The target is a DSBA-like thioredoxin domain-containing protein from Sordariomycetes, possibly just one domain of it.

Target sequence: MARITIEVVFDFVCAWCFVGKRQLERALELYRKTYPGGKQDNIVVTWRPYFLNYNLVGNSVDKSELAKTKLSDMDSKTQAALTRRMEQIGRGVGINFNWGGRIGNTRNAHRLVYASREKGQEVEDALVEALFRAYHELEQDISDSGVLRTIAVEAGLDEQQADEMLGLSSLGEEVNAEAEAQKQRVGGVGVPCFFVQRDEKVGGAMDALELMDAIVRAKQQAKDDDPS

Starting minibinder sequence: DPKEELIELLDELMKSVGPKNERDYYALEMFKDDLKHIDFDEDEYEFYKKLLKRAPGNHESLDEFFRDLRRYRRSLYEDRNDDERKFFQL

Predicted structure:
Amino acid sequence: MARITIEVVFDFVCAWCFVGKRQLERALELYRKTYPGGKQDNIVVTWRPYFLNYNLVGNSVDKSELAKTKLSDMDSKTQAALTRRMEQIGRGVGINFNWGGRIGNTRNAHRLVYASREKGQEVEDALVEALFRAYHELEQDISDSGVLRTIAVEAGLDEQQADEMLGLSSLGEEVNAEAEAQKQRVGGVGVPCFFVQRDEKVGGAMDALELMDAIVRAKQQAKDDDPS
Amino acid sequence: DPKEELIELLDELMKSVGPKNERDYYALEMFKDDLKHIDFDEDEYEFYKKLLKRAPGNHESLDEFFRDLRRYRRSLYEDRNDDERKFFQL
């Protein structure tokens, strides 16, 4: 039995990050089902914050308004083709992308994820999943405290924890510091970015086999360091 | 139908892999699911058709097949410029 750690550096507004979560899930399923002894391995996944360059100060804005300024040089035919491609990719992995709604600061969503680490991986994963779905499928405003509180409780945090996490300024400072550290660690690769056993960096929206191969290498390295 | 043709080629490959290599079988199943949900142009169809027809038979794993598939799909799915990147980060 080996202990394998995987860190996912991500932001919620990144569509490729949601696809990346699915590819990681496929990789873990494939590894556990098919690699000898893999079913018994302890795989720990931790979700780490990254704030994309669109960070907005203040209230959220309509995505269509932000798109007018950010994508003004992209014609409608190209936008439709990109939309169609991502929708197809999403459906293949169980994501029904919708492109409306509001976009705002994701710091509070990341605070909840950071705090959820104490509740264990099932709660952390459920929270990340719910927040991704809220933004990308349900067109909800995940910068809104009421929305976040509801999602947090549904994912397994109690109401007191959710309220405390959303109200603590010191937790916000810790999350901001971690996001800055992860931004430097990721570098130009951007998000999503996976770190297997801290040091093996696997960047971009990737094939599940590539992630599985990284997990296999981590397992083999553990055997070499502790031959039995 | 080009998609149906590719699915038939993939089904034949999955049968030849069978239960003897679960990793490759499940990986092909994941690729099959992907094919069912994407549209592709004639260049993509010809690439997939060529790749599936040249997949190794009984003597080697499908590591080279999956490496080639991954490289091709990465070239299609990676954002080509900053505007495409921004599009998927809204």

All structures and binding outcomes here are computed predictions, not experimental measurements.

## Candidate 1: position 26

The swap is Y to E at position 26 in the binder's helix 2, where the tyrosine packs on target T34. The candidate ranks lower than the parent sequence (the best design so far, here the starting one). E26 touches target K33 and T34 and forms a salt bridge with K33, while binder R70 loses its bridge to target D207. An exposed charge pair is probably a poor trade for an aromatic ring.

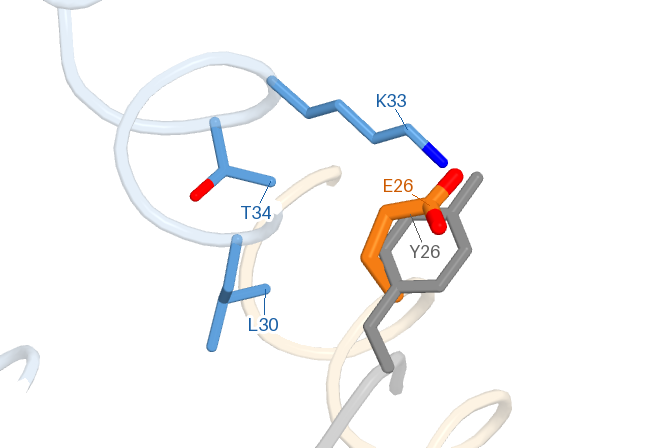
Y to E at position 26 beside target L30, K33 and T34, with the old side chain gray, the new one orange and target residues blue. Only one of the repeated predictions is pictured each time, with dashes for its possible hydrogen bonds; the description keeps to bonds found in a majority of the models.

## Candidate 2: position 86

In helix 5, the swap is K to R at position 86, whose lysine only grazes target K70 and L71. The predicted effect is negative. R86 hydrogen-bonds to the target K70 backbone, packs on L71 and pairs with D73. However, binder F66 leaves target L209 and binder R70 loses its bridge to target D207, and these distant losses may outweigh the local gains.

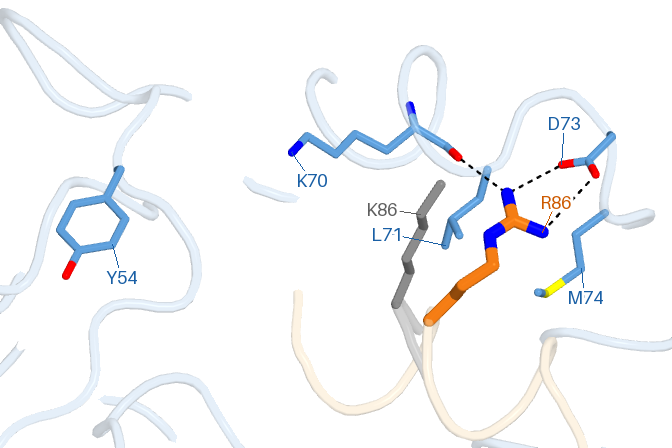
K to R at position 86, with target K70, L71 and D73.

## Candidate 3: position 89

Next is Q to E at position 89, in the binder's tail, where the glutamine rests on target L52. Predicted affinity is higher, so this becomes the parent sequence. E89 keeps the same contact. Elsewhere, target R85 gains a salt bridge with binder E44 and loses a hydrogen bond to the binder L76 backbone. That exchange may help, but nothing at position 89 itself explains the gain.

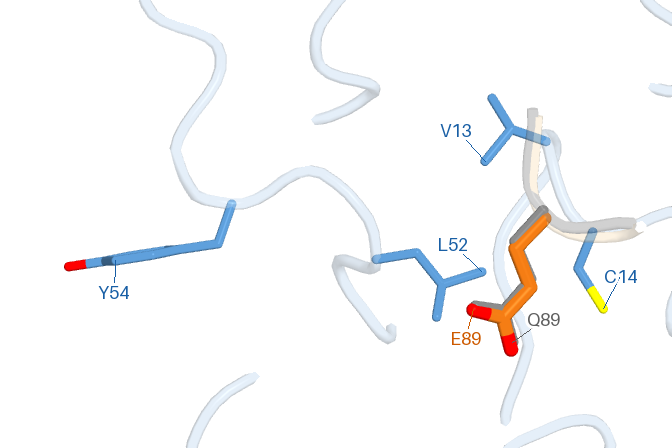
Q to E at position 89, with target V13, C14, L52 and Y54.

## Candidate 4: positions 26, 73 and 86

This candidate combines Y to E at position 26, R to M at position 73 and K to R at position 86. Binder Y26 now packs on target K33, while binder R73 and K86 brush target D207 and L71, respectively.

It ranks far lower. E26 pairs with target K33 and R86 with target D73, but M73 has no lasting contact and binder R23 leaves target L209. Two of these swaps have already lowered the prediction separately, so the methionine need not be to blame.

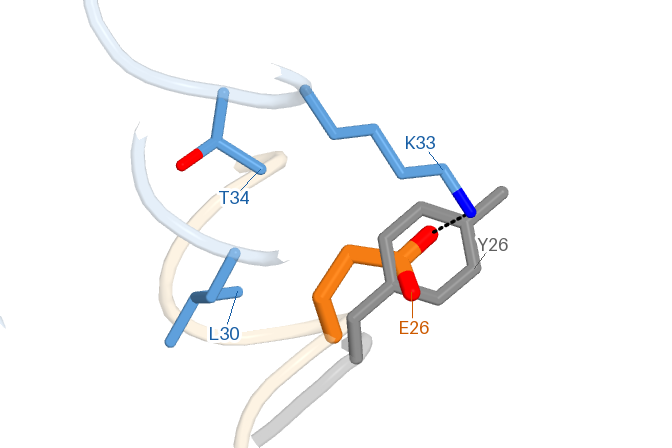
Y to E at position 26, with target L30, K33 and T34.

## Candidate 5: positions 70, 73 and 79

The swaps are R to K at position 70, R to M at position 73 and D to P at position 79. In helix 4, R70 packs on target D207 and E210 and forms a salt bridge with D207. Binder R73 skims D207, and the loop residue D79 has no regular partner.

The set is predicted to impair binding severely. K70 turns to target L209 and D213, M73 still skims D207, and P79 packs on target W16. The redirected charge or a stiffer loop could be responsible, but the effects cannot be separated.

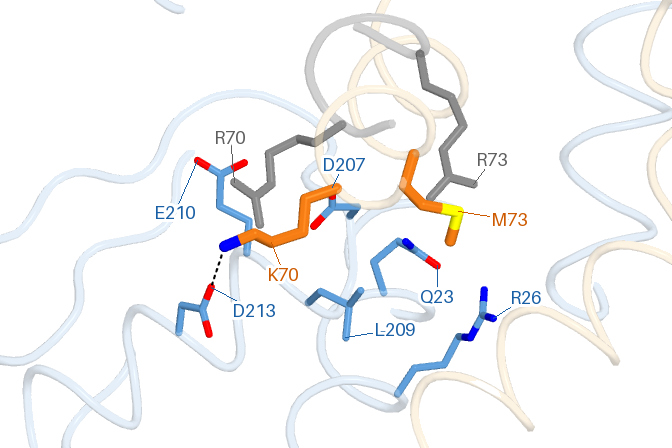
R to K at position 70 and R to M at position 73, with target D207, L209, E210 and D213.

## Candidate 6: position 27

Here the swap is A to P at position 27, where the alanine sits against target L209. The predicted effect is strongly negative. P27 touches target L30 as well as L209, but binder E22 leaves target T34, and binder R23 loses both L209 and its bridge to D213. Proline cannot donate a backbone hydrogen bond, so it probably distorts helix 2 and displaces these neighbors.

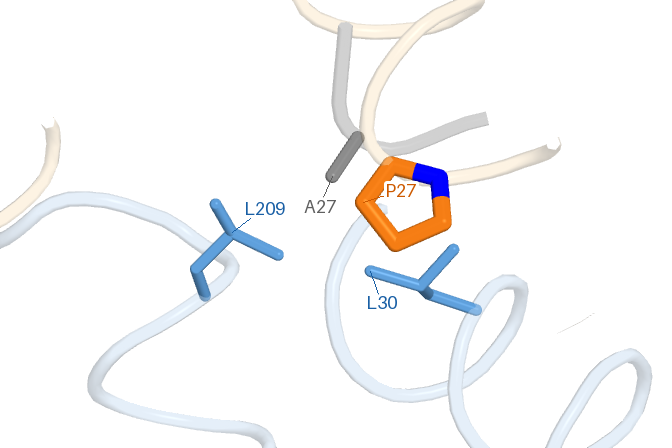
A to P at position 27, with target L30 and L209.

## Candidate 7: positions 39, 73 and 86

D to L at position 39 joins R to M at position 73 and K to R at position 86. The binder's loop residue D39 hydrogen-bonds to target Q88 through both backbone and side chain, while the other two barely reach the target.

Predicted affinity is much lower. L39 keeps the backbone bond but cannot make the side-chain one, M73 finds no steady partner, and R86 again pairs with target D73. Binder Y77 and F88 also lose packing on target I89 and W16, respectively. Both polar and hydrophobic losses may contribute.

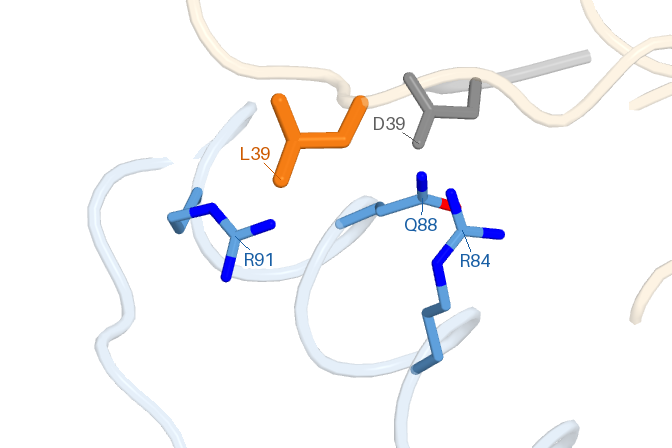
D to L at position 39, with target R84, Q88 and R91.

## Candidate 8: position 70

R to K at position 70 now comes alone, replacing the arginine that lies across target D207 and E210. The candidate ranks lower. K70 packs on target L209 and E210 and pairs with D213, leaving D207 to binder R73. Binder R23 and A27 both lose L209. Lysine keeps the charge, but arginine's broad, flat tip seems to hold this acidic patch in a better arrangement.

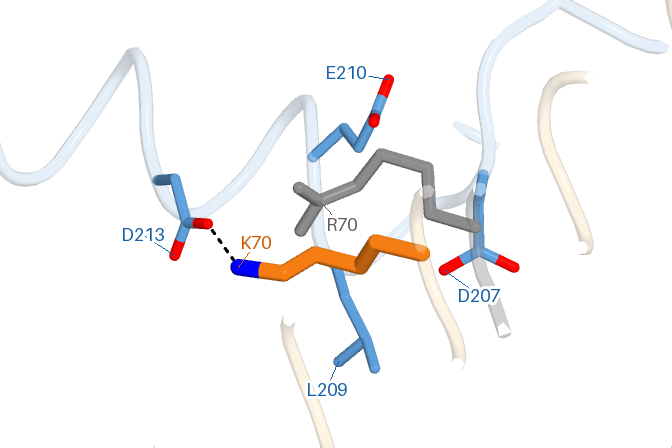
R to K at position 70, with target D207, L209, E210 and D213.

## Candidate 9: position 26

Y to E at position 26 is tried alone on the parent sequence carrying E89, where the tyrosine packs on target K33. Predicted affinity is far lower. E26 again touches target K33 and T34 and makes the salt bridge, with no other contacts gained or lost. This strengthens the inference that the ring's broad surface matters more here than a complementary charge.

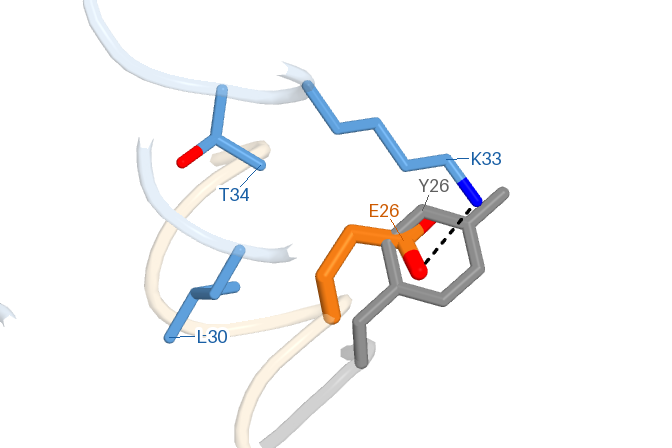
Y to E at position 26, with target L30, K33 and T34.

## Candidate 10: positions 34, 38 and 74

The swaps are D to N at position 34, I to T at position 38 and R to Q at position 74. Binder D34 and R74 form salt bridges with target R26 and E210, respectively, and binder I38 packs on target Q88.

Together they are predicted to impair binding greatly. N34 hardly reaches R26, T38 has no stable contact, and Q74 keeps only a hydrogen bond to E210. Weakening all these sites at once plausibly explains the drop, though their shares are unknown.

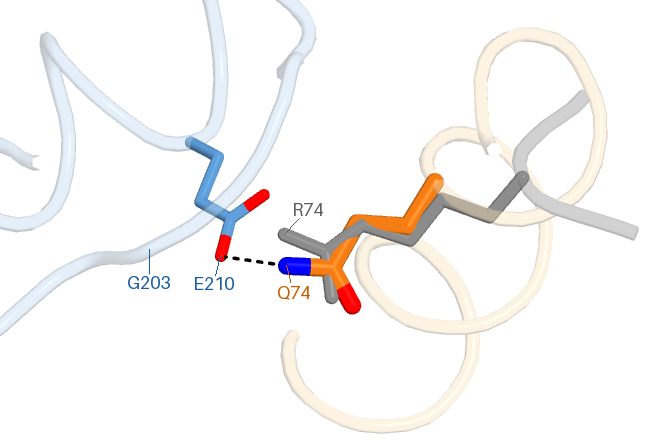
R to Q at position 74, with target G203 and E210.

## Candidate 11: positions 23, 70 and 76

This set is R to M at position 23, R to K at position 70 and L to D at position 76. Binder R23 packs on target L209 and pairs with D213, binder R70 pairs with target D207, and binder L76 grazes target R85.

The predicted effect is negative. M23 packs on target T34 and M212, K70 takes over D213, and the D76 backbone hydrogen-bonds to target R85. The lysine swap lowers the prediction by itself, so this says little about the other two.

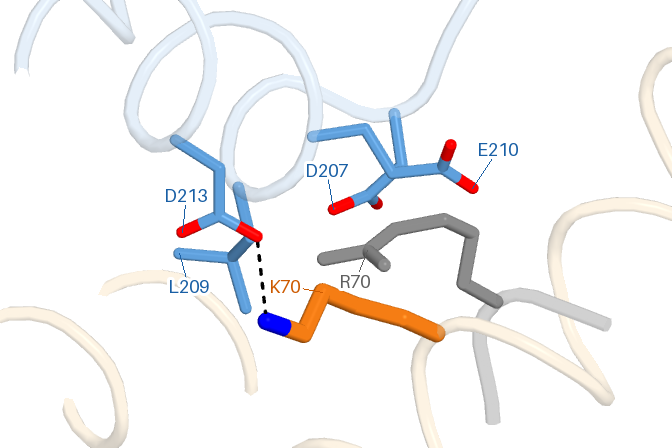
R to K at position 70, with target D207, L209, E210 and D213.

## Candidate 12: positions 23, 87 and 90

R to S at position 23 comes with F to L at position 87 and L to F at position 90. Binder R23 touches target L209 and D213. F87 spans target L71, M74, Q79, L82 and T83, while L90 packs on target L66, A67 and L71 and hydrogen-bonds to Y135 through its backbone.

The candidate ranks much lower. S23 has no steady contact, L87 keeps only Q79 and L82, and F90 trades the Y135 bond for one to the target V13 backbone. Losing the arginine or repositioning the tail could each be costly.

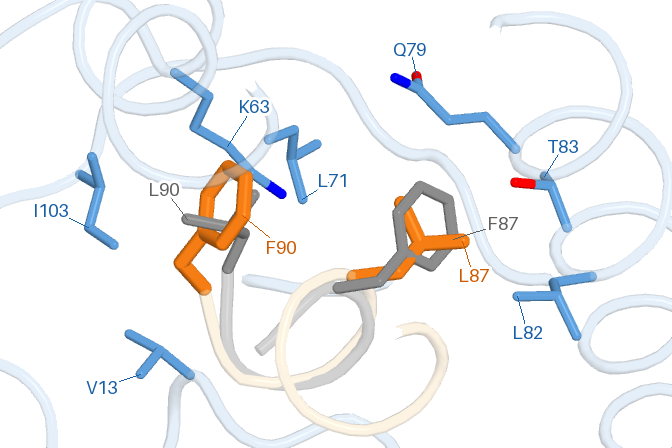
L to F at position 90 and F to L at position 87, with target V13, L71, Q79, L82 and T83.

## Candidate 13: position 38

The swap is I to F at position 38, in the loop after helix 2, where the isoleucine rests on target Q88. A large negative effect is predicted. F38 reaches target Q88, I89 and G92, but the salt bridges from binder E44 to target R85 and from binder R70 to target D207 disappear. The bulkier ring may push the binder into a less favorable seat.

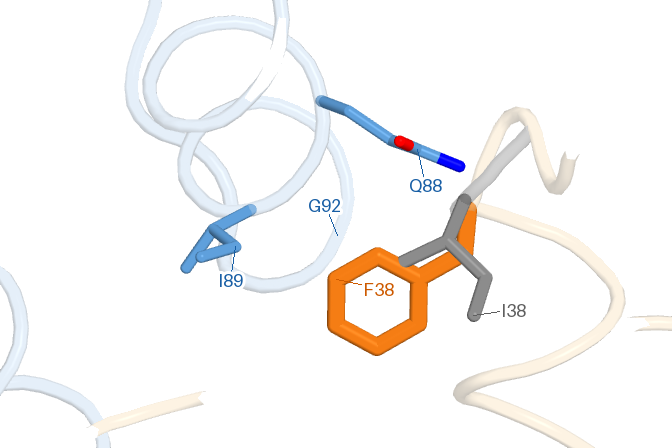
I to F at position 38, with the old binder laid onto the new pose beside target Q88, I89 and G92.

## Candidate 14: positions 76, 80 and 83

The swaps are L to N at position 76, R to K at position 80 and D to K at position 83. Binder L76 skims target R85, R80 has no consistent partner, and D83 lies at the edge of target L71, D73 and M74.

This set is predicted to improve binding, and all three swaps enter the parent sequence. N76 and K80 make no steady contacts, while K83 forms a salt bridge with target D73 and hydrogen-bonds to its backbone. Binder I38 and D39 also gain contact with target R85. Turning likely charge repulsion into attraction at D73 is a natural explanation, although no candidate isolates it.

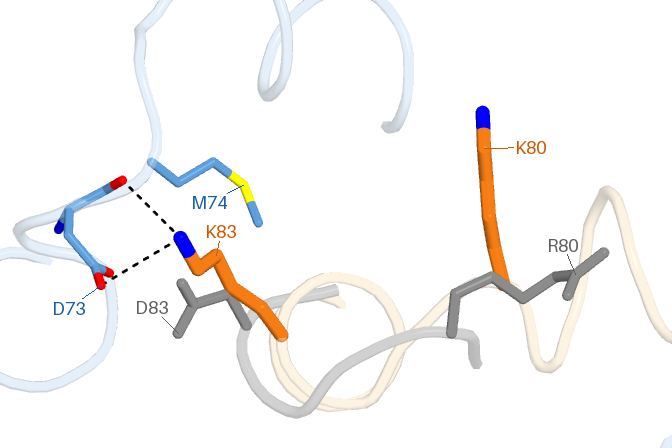
D to K at position 83 and R to K at position 80, with target D73 and M74.

## Candidate 15: positions 37, 86 and 87

Next come H to Y at position 37, K to R at position 86 and F to L at position 87. Binder H37 packs on target R91 and G92, K86 has no lasting contact, and F87 covers target L71, M74, Q79 and L82.

Predicted affinity is about unchanged, and the parent sequence stays. Y37 adds target Q88, and L87 keeps the phenylalanine's partners, suggesting that leucine can serve here. R86 pairs with target D73 as binder K83 loses that bridge, so the two may simply compete.

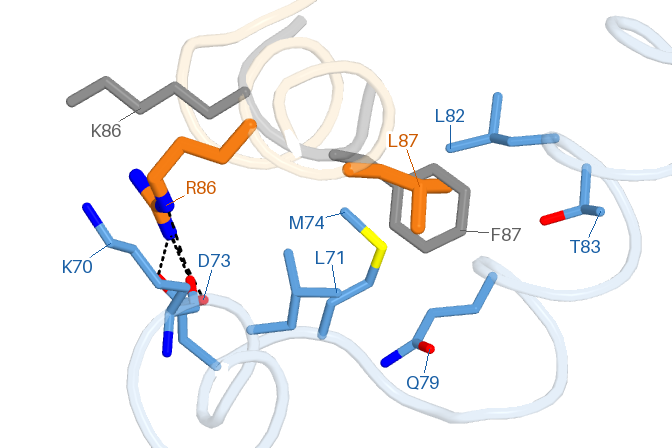
F to L at position 87 and K to R at position 86, with target K70, L71, D73, M74, Q79 and L82.

## Candidate 16: position 23

R to N at position 23 replaces an arginine that packs on target L209 and M212 and pairs with D213. The candidate ranks far lower. N23 only hydrogen-bonds to target T34, and binder R70 picks up L209 and D213, while binder H37 and I38 lose packing. Asparagine probably lacks both the reach and the charge this site favors.

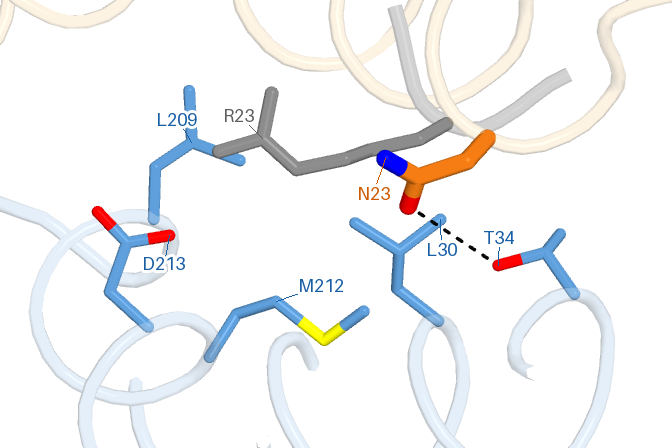
R to N at position 23, with target T34, L209, M212 and D213.

## Candidate 17: position 38

The swap is I to E at position 38, where the isoleucine now packs on target R85 and Q88. It is predicted to impair binding sharply. E38 barely reaches Q88 and forms no bridge with R85, which also loses its bond to the binder D39 backbone. Taken with the threonine and phenylalanine candidates, this suggests that the site prefers a medium-sized hydrophobic group.

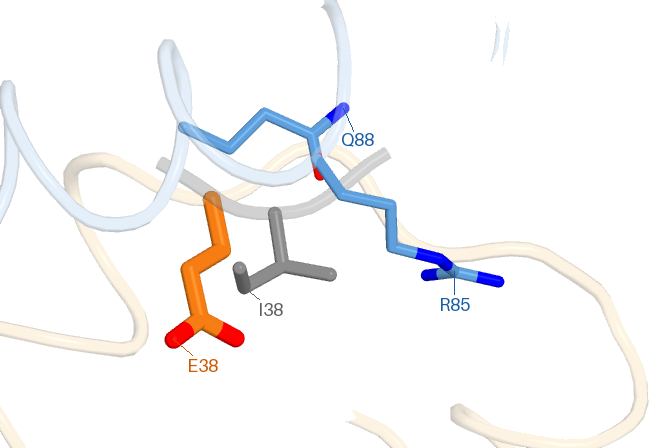
I to E at position 38, with target R85 and Q88.

## Candidate 18: positions 33, 84 and 87

The swaps are D to N at position 33, E to Y at position 84 and F to Y at position 87. Binder D33 brushes target R26 and G92, E84 packs on target L82, and F87 covers target L71, M74, Q79 and L82.

The candidate ranks about level with the parent sequence, which is kept. N33 hydrogen-bonds to the target G92 backbone, Y84 adds target M74 and T78, and Y87 adds hydrogen bonds to target T83 and the Q79 backbone. These gains may be offset by the loss of binder K83's bridge to target D73 and binder M30's bond to target R26.

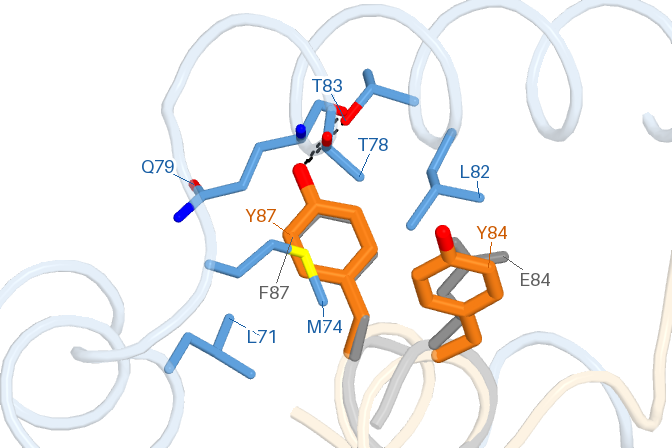
F to Y at position 87 and E to Y at position 84, with target M74, T78, Q79, L82 and T83.

## What the predictions favor

The best design is candidate 14, carrying E89, N76, K80 and K83. It ranks far higher than the start, and its interface is predicted with confidence.

Final sequence: DPKEELIELLDELMKSVGPKNERDYYALEMFKDDLKHIDFDEDEYEFYKKLLKRAPGNHESLDEFFRDLRRYRRSNYEDKNDKERKFFEL

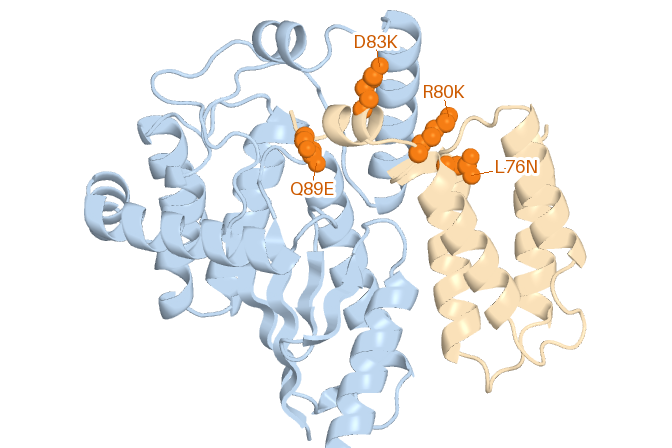
The final complex, with the target pale blue, the binder pale orange and side chains that differ from the start as orange spheres.

The predictions favor long positive side chains against the target's acidic residues: binder R23 at D213, R70 at D207 and, with evidence only from combined swaps, R74 at E210 and K83 at D73. Binder D34 and E44 complement target R26 and R85.

For packing, they favor keeping the binder's aromatic Y26 against target K33 and T34, A27 against L209, and I38 against R85 and Q88, with the polar D39 alongside. Binder F87, F88 and L90 cover a largely hydrophobic surface that includes target W16, L66, L71, L82, M86 and W99, and binder Y77 packs on target W16 and I89. Position 87 appears to tolerate leucine or tyrosine in the combinations tried, while Y77 and F88 are never varied.

The predictions argue against proline at binder position 27, glutamate at 26, short polar residues at 23, lysine at 70, and extra bulk or negative charge at 38. Arginine at 86 brings no predicted gain despite its salt bridge, a reminder to weigh each new contact against what the rest of the interface gives up.